Biochemist: An aspartate surrounded by other acidic side chains marks this site on our target, ribonuclease H, the enzyme that cuts the RNA strand of RNA–DNA hybrids.

The target sequence is: MTHVDIFTDGACSGNPGPGGWGAILRSGETERELSGGEAHTTNNRMELLAAIEGLAALKRGCAVHLHSDSQYLRDGITKWIHGWKRNGWRTADKKPVKNAELWQRLDEERNRHEVTFHWIKGHAGHPENERADELARGGMEPFKRKPARVASPA

The starting design, a 68-residue minibinder, is: SIDTEELLIDFLGRFEYISKVIVRALRAKYGGENEEVREIEELLDETYDILTKKVDEIIEILRKLEAQ

Modelled complex:
């Protein structure tokens, strides 16, 4: 099974506001950079999307080490998701869980692989996550003016 | 009307975003290796964890009210 490290970050100018996401995929000596953005989103949505797109870029099941500083992603994956799945992705008030569609995509993508999450504190000492932050900020730039497709191959 | 559980989760997300902005500004001004900046980052992380625990407790109470 191929081993892949994925380093992710999300960024947002305002919250809500223009946002971007970045991901770096590393397997051995090969590295691939992904990024994108949206005109009206939140930081949490971009953190989720970075993880989703990083995993989705892998064509076959891999042993994945995913590195994120998102506490929202951590708390969702490690505790909230169990209840959400049991309750049909609805809150106590019977409305859809916030970002339910992204959480469902993440759950599907992570189940295509053997994923180990690494929850980091900030980016100090984590140059790949610093670079992912740069990708995320770059990805949102076109959306600060007008909506535009931003696909930045590495 | 307003979904109280959704609002509480949104609050956690907004706190995390604000914390990220604060730390970025402090690192830019004082350096990423500054010990006081690290201490502030740790305090913000601890604060988030406390807030999450309390939000989970409030949501549990809200679910009991909805079951009545």
């Amino acid at each position: 099974m191929t081993h892949v490290d994925i380093f992710t970050d999300g960024a947002c100018s305002g919250n809500p506001g223009p946002g971007g996401w970045g991901a770096i995929l590393r397997s051995g000596e090969t590295e691939r950079e992904l990024s994108g953005g949206e005109a009206h989103t939140t930081n949490n949505r971009m953190e989720l999307l970075a993880a989703i797109e990083g995993l989705a870029a892998l064509k076959r099941g891999c042993a994945v080490h995913l590195h994120s500083d998102s506490q929202y992603l951590r708390d969702g994956i490690t505790k909230w998701i169990h209840g959400w799945k049991r309750n049909g992705w609805r809150t106590a008030d019977k409305k859809p869980v916030k970002n339910a569609e992204l959480w469902q995509r993440l759950d599907e993508e992570r189940n295509r692989h053997e994923v180990t999450f690494h929850w980091i504190k900030g980016h100090a000492g984590h140059p790949e996550n610093e670079r992912a932050d740069e990708l995320a900020r770059g990805g949102m730039e076109p959306f600060k003016r007008k909506p535009a497709r931003v696909a930045s191959p590495a | 009307s307003i979904d109280t559980e959704e609002l509480l989760i949104d609050f956690l997300g907004r706190f995390e975003y604000i914390s990220k902005v604060i730390v970025r500004a402090l690192r830019a001004k004082y350096g990423g290796e500054n010990e006081e900046v690290r201490e502030i980052e740790e305090l913000l992380d601890e604060t988030y964890d406390i807030l999450t625990k309390k939000v989970d407790e409030i949501i549990e109470i809200l679910r009991k009210l909805e079951a009545q």

How do they meet?

Structural biologist: Every structure and binding outcome here is computed rather than measured. The binder's first helix reaches that aspartate, target D9, and lies against target W80. Its second helix runs past target Q71, R74, D75 and K79.

Biochemist: Binder D45, on the second helix, only grazes target Q71 and K121. Is the target predicted to be bound less tightly after D45R?

Structural biologist: Yes, less tightly. The mutant has no reliable modelled pose, so contacts cannot explain why. The starting design remains the running best.

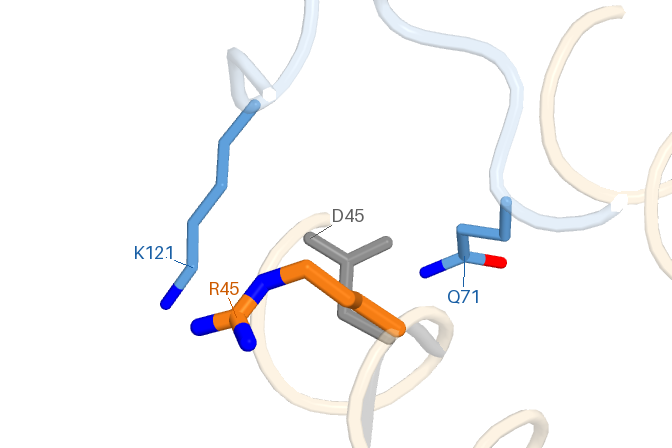
D45R overlaid on the earlier pose near target Q71 and K121, with the old side chain gray, the new one orange and target residues blue. Only one of the repeated predictions is pictured each time, with dashes for its possible hydrogen bonds; only those that persist from model to model count as bonds in the text.

Biochemist: Further along that helix, T52 brushes target D75, K79 and W80. Is T52S expected to be favourable or unfavourable for binding?

Structural biologist: Favourable, by a large predicted margin. S52 hydrogen-bonds to target D75 and K79. Serine keeps the hydroxyl but lacks threonine's methyl group, which may free it to turn toward those partners. This mutant becomes the running best.

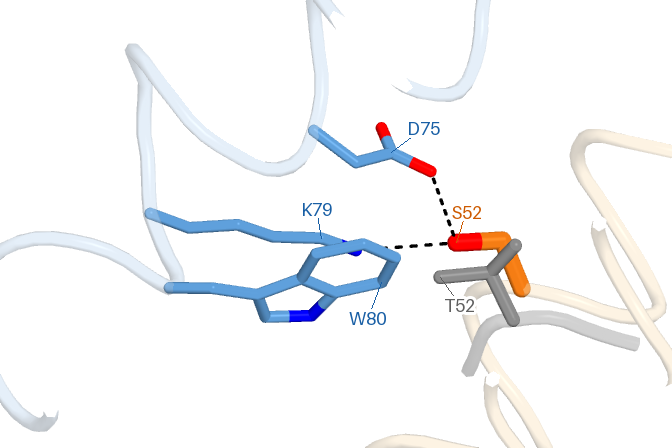
T52S beside target D75, K79 and W80.

Biochemist: Binder D49, also on the second helix, forms a salt bridge with target R74. Would you estimate that D49Y improves, impairs or maintains binding?

Structural biologist: It likely impairs it severely, and the prediction finds no dependable placement. A bulky, neutral ring presumably cannot replace a carboxylate paired with arginine. D49 stays.

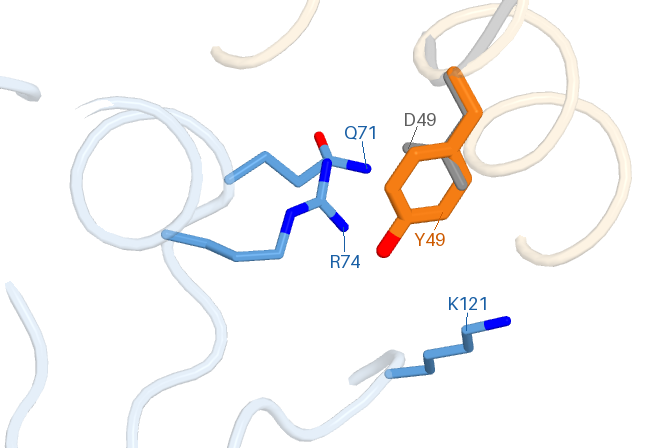
D49Y overlaid on the earlier pose, with target Q71, R74 and K121.

Biochemist: On the first helix, K20 makes salt bridges with target D9, E47 and D69. What does K20R do to predicted affinity?

Structural biologist: It decreases sharply, leaving the binder's position uncertain. Arginine keeps the positive charge, so I infer that shape matters: lysine's compact ammonium group may fit among these carboxylates where a broad guanidinium cannot. K20 is retained.

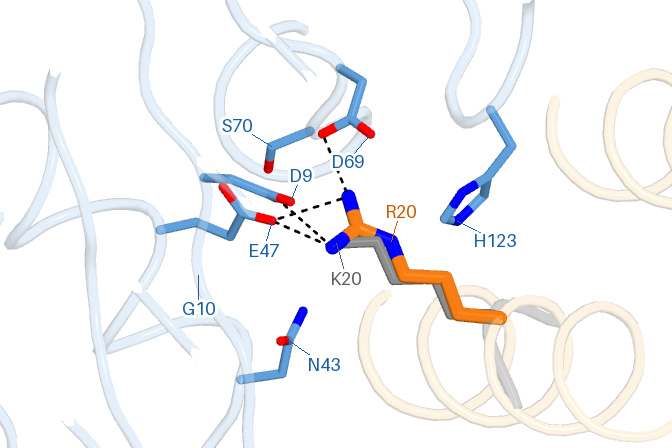
K20R among target D9, E47 and D69.

Biochemist: Binder Y48, on the second helix, rests against target Q71 and hydrogen-bonds to target D75. Should we expect looser binding after Y48F?

Structural biologist: Yes, much looser in the prediction, with no trustworthy pose. Phenylalanine lacks only the hydroxyl, which suggests that a polar link to target D75 matters and the ring alone is insufficient. The running best is unchanged.

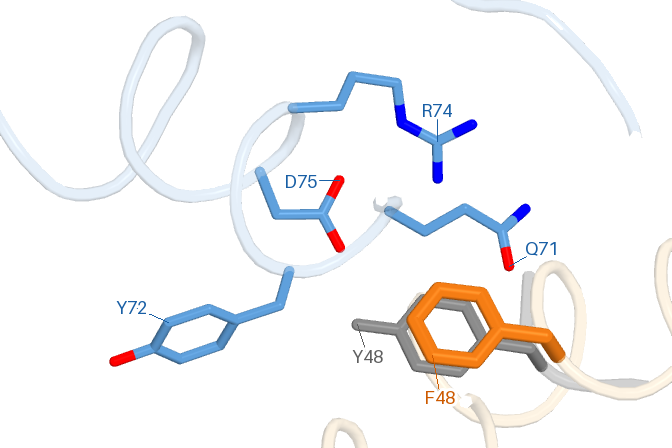
Y48F near target Q71, Y72, R74 and D75.

Biochemist: With S52 in place, binder D45 hydrogen-bonds to target Q71. In this background, does D45R look favourable or unfavourable?

Structural biologist: Favourable for predicted binding. R45 hydrogen-bonds to the backbone of target D69 and I120, and lies against target D69, Q71 and K121. Its own backbone bonds to target Q71, as binder D49 now does too. Arginine's reach and hydrogen-bond donors plausibly suit this spot. Yet the same substitution fares worse alongside T52, so perhaps S52 must seat the helix before arginine can help. The running best now carries T52S and D45R.

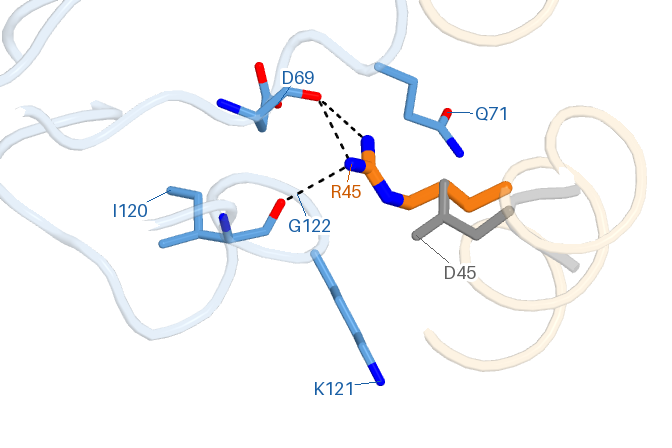
D45R with target D69, Q71, I120 and K121.

Biochemist: Near the end of the second helix, R63 makes only glancing contact with target A92. Is R63P likely to improve, impair or maintain binding?

Structural biologist: It likely maintains it, going by the prediction. P63 has no persistent target contact, and binder E66 stops resting on target A92. Proline usually disturbs a helix, but may cost little so near the end. The substitution is not carried forward.

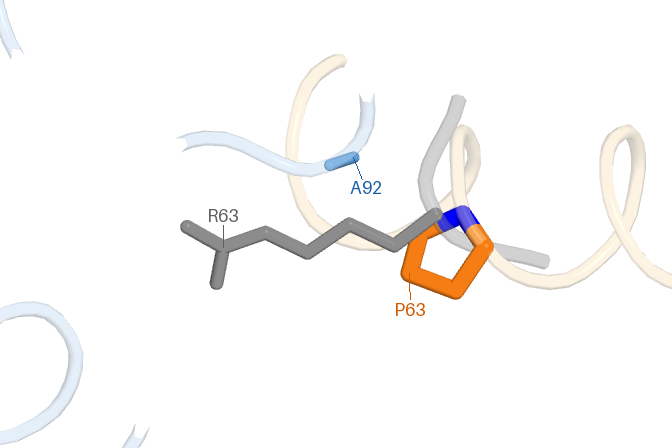
R63P beside target A92.

Biochemist: Take E6G, Y48R and R63Y together. Binder E6, on the first helix, leans on target K98; Y48 meets target Q71 and D75; and R63 skims target A92. How does computed affinity respond?

Structural biologist: It increases. G6 hardly reaches target K98. R48 still lies against target Q71 and forms a salt bridge with target D75, despite the nearby positive charge of target R74. Y63 covers target T91 and A92, hydrogen-bonding to target N87 and the A92 backbone. Elsewhere, binder E5 gains a hydrogen bond to target W84, binder R14 loses its bond to the backbone of target N15, and binder D56 loses its packing against target K79.

The charge pairing at 48 and the ring and hydroxyl at 63 are plausible contributors, but this mutant cannot separate them. All three substitutions join the running best.

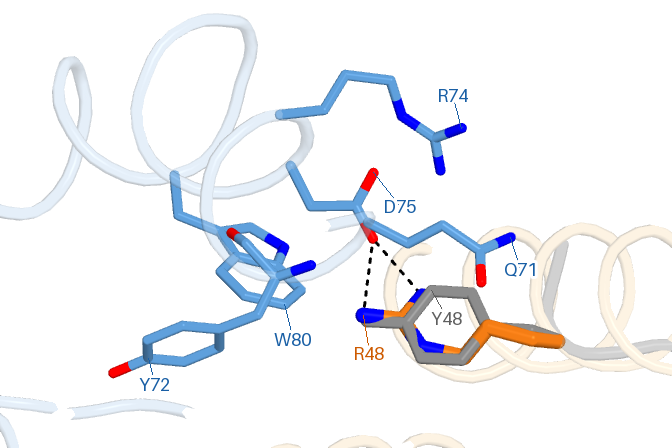
Y48R with target Q71, R74, D75 and W80.

Biochemist: Consider K20T, R48M and Y63F. Binder K20 now engages target D9, G10, N43 and E47, R48 pairs with target D75, and Y63 bonds to target N87 and A92. Will the modelled grip be weaker?

Structural biologist: Yes, far weaker, and no convincing complex emerges. Each substitution removes a charge or hydroxyl from a residue making polar contacts, so any could contribute. None is kept.

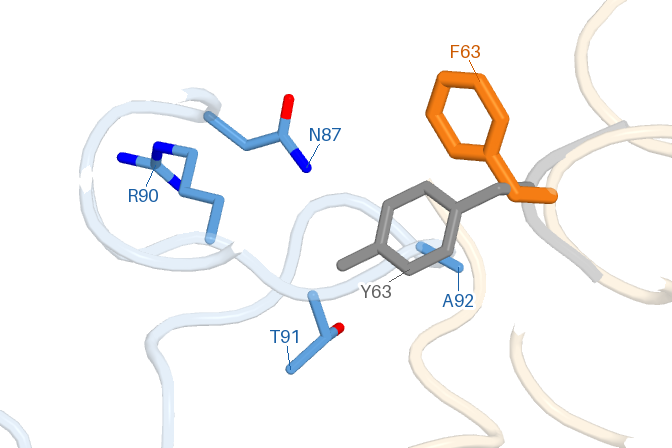
Y63F overlaid on the earlier pose, with target N87, T91 and A92.

Biochemist: What about K20E, D56E and L62F? Binder K20 pairs with target D9 and E47. On the second helix, D56 makes a salt bridge with target K79 and a hydrogen bond to target W80, while L62 just grazes target A92. Is the prediction favourable or unfavourable?

Structural biologist: Strongly unfavourable, with the pose unresolved. Putting a negative charge into the target's acidic cluster is the obvious suspect, although the longer acid at 56 and the ring at 62 cannot be cleared. The running best stands.

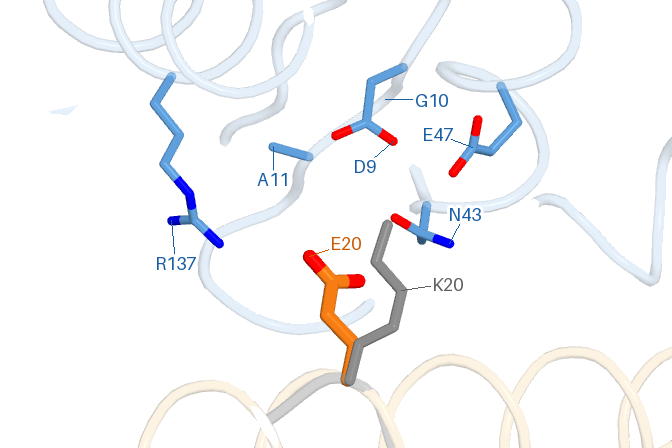
K20E overlaid on the earlier pose, with target D9, G10, N43 and E47.

Biochemist: Another mutant combines E5F, G6Y and R48K. Binder E5, early in the first helix, bonds to target W84, A92 and D93 and rests on target T91. G6 brushes target K98, and R48 pairs with target D75. Do you estimate better, worse or similar binding?

Structural biologist: Likely much worse; the computed binder has no settled position. The new rings may crowd the interface, E5's carboxylate is gone, and lysine may not reproduce arginine's contacts. These effects are inseparable here, and the mutant is set aside.

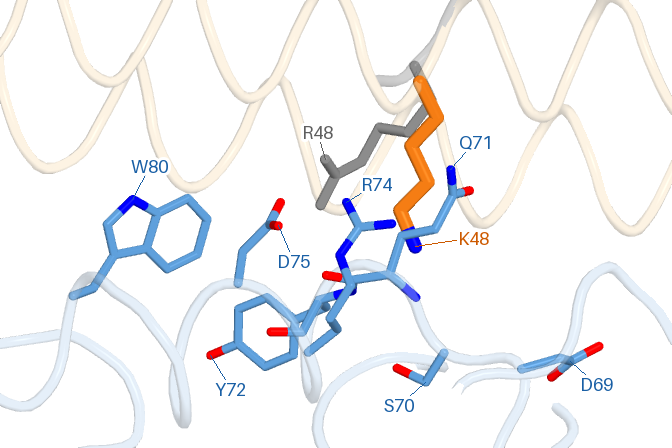
R48K overlaid on the earlier pose, with target Q71, R74 and D75.

Biochemist: Binder E16, on the first helix, hydrogen-bonds to the backbone of target Q71 and Y72. On the second, R38 lies against target A124, and D56 holds target K79 and W80. How would you evaluate the effect of E16I, R38Y and D56W?

Structural biologist: Predicted affinity falls steeply, and there is no secure pose to inspect. Replacing both carboxylates with hydrophobic groups probably sacrifices their polar contacts, though the tyrosine could also play a part. None carries forward.

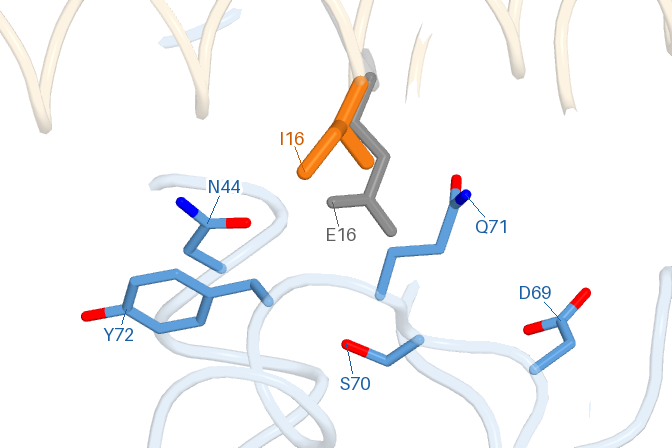
E16I overlaid on the earlier pose, with target S70, Q71 and Y72.

Biochemist: Now D3T, E16V and R24D. D3, in the binder's opening loop, bonds to target T91 and sits near target D93 and K95. E16 holds the target backbone at Q71 and Y72. R24, on the first helix, pairs with target D133 and lies against target R137. Is the target expected to be held less tightly?

Structural biologist: Yes, far less tightly, with no credible modelled arrangement. Valine cannot make glutamate's side-chain hydrogen bonds, and aspartate at 24 might repel target D133, but no single substitution can take the blame. The running best holds.

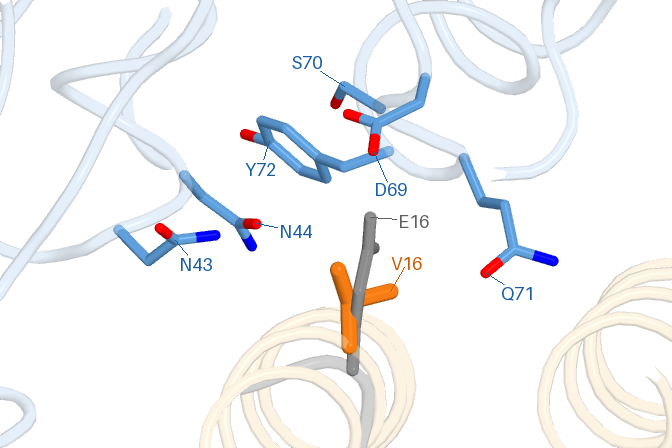
E16V overlaid on the earlier pose, with target N44, S70, Q71 and Y72.

Biochemist: Binder Y63 contacts target N87, T91 and A92. Is Y63I alone predicted to be favourable or unfavourable?

Structural biologist: Neither; it looks neutral. I63 scarcely meets target A92, and binder T4 loses a hydrogen bond to target D93. Together with the proline result, this suggests that position 63 contributes little, however well connected tyrosine appears. Y63 stays in the running best.

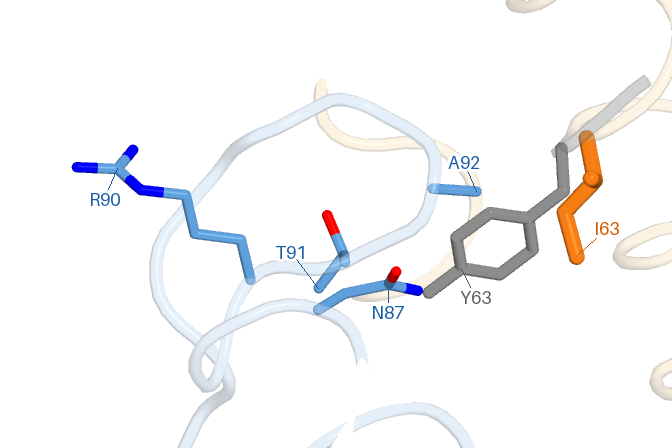
Y63I near target N87, T91 and A92.

Biochemist: Binder R24 has its salt bridge to target D133, but also sits against the like-charged target R137. Would R24Y improve, impair or maintain modelled binding?

Structural biologist: It likely maintains it. Y24 still rests on target R137. Losing an attraction and a repulsion together may roughly balance out. R24 is kept.

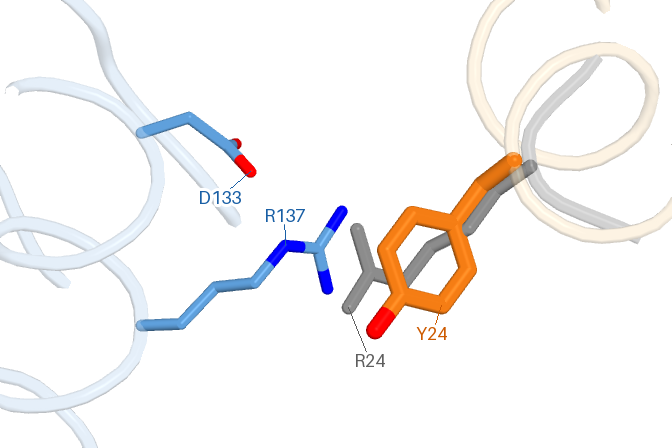
R24Y beside target D133 and R137.

Biochemist: Binder E16 lies against target Q71 and bonds to the target backbone there and at Y72. What is the effect of E16G by itself?

Structural biologist: Computed affinity decreases greatly, and the binder cannot be placed with confidence. Glycine removes the carboxylate and may also loosen the helix. The mutants containing isoleucine or valine here are consistent with a need for that carboxylate, though they carry other substitutions. E16 remains.

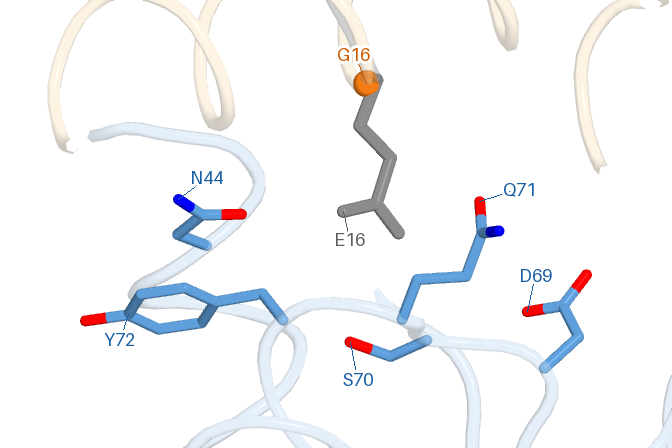
E16G overlaid on the earlier pose, with target S70, Q71 and Y72.

Biochemist: Which design comes out best overall?

Structural biologist: The one carrying E6G, D45R, Y48R, T52S and R63Y. It is predicted to bind far better than the start, with a confidently modelled interface.

Its sequence is: SIDTEGLLIDFLGRFEYISKVIVRALRAKYGGENEEVREIEELLRETRDILSKKVDEIIEILYKLEAQ

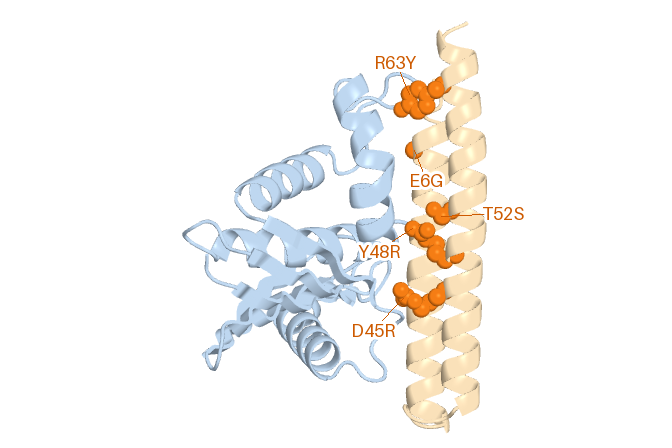
The whole complex, with the target pale blue, the binder pale orange and side chains that differ from the start as orange spheres.

Biochemist: So what does this target want from a binder?

Structural biologist: On the binder's first helix, the predictions favour lysine at 20 for the acidic cluster around target D9 and E47, and glutamate at 16 for the backbone of target Q71 and Y72. Binder I9 and L12 cover target W80, and binder Y17 lies along the target's C12 to N15 stretch, though no mutant tests them.

On the second helix, they favour a small hydroxyl side chain, serine, at 52 for target D75 and K79, and aspartate at 49 for target R74. Position 48 does best with a partner for target D75, such as tyrosine or arginine. Arginine at 45 helps once S52 is present. Aspartate at 56 fits target K79 and W80, but its importance is never isolated. Binder positions 24 and 63 allow some variety.

The predictions argue against an aromatic ring replacing the acid at 49, a purely nonpolar side chain at 48, or removal of the carboxylate at 16. They also caution against assuming that conservative substitutions are harmless: K20R and Y48F both look modest, and both carry a large predicted cost.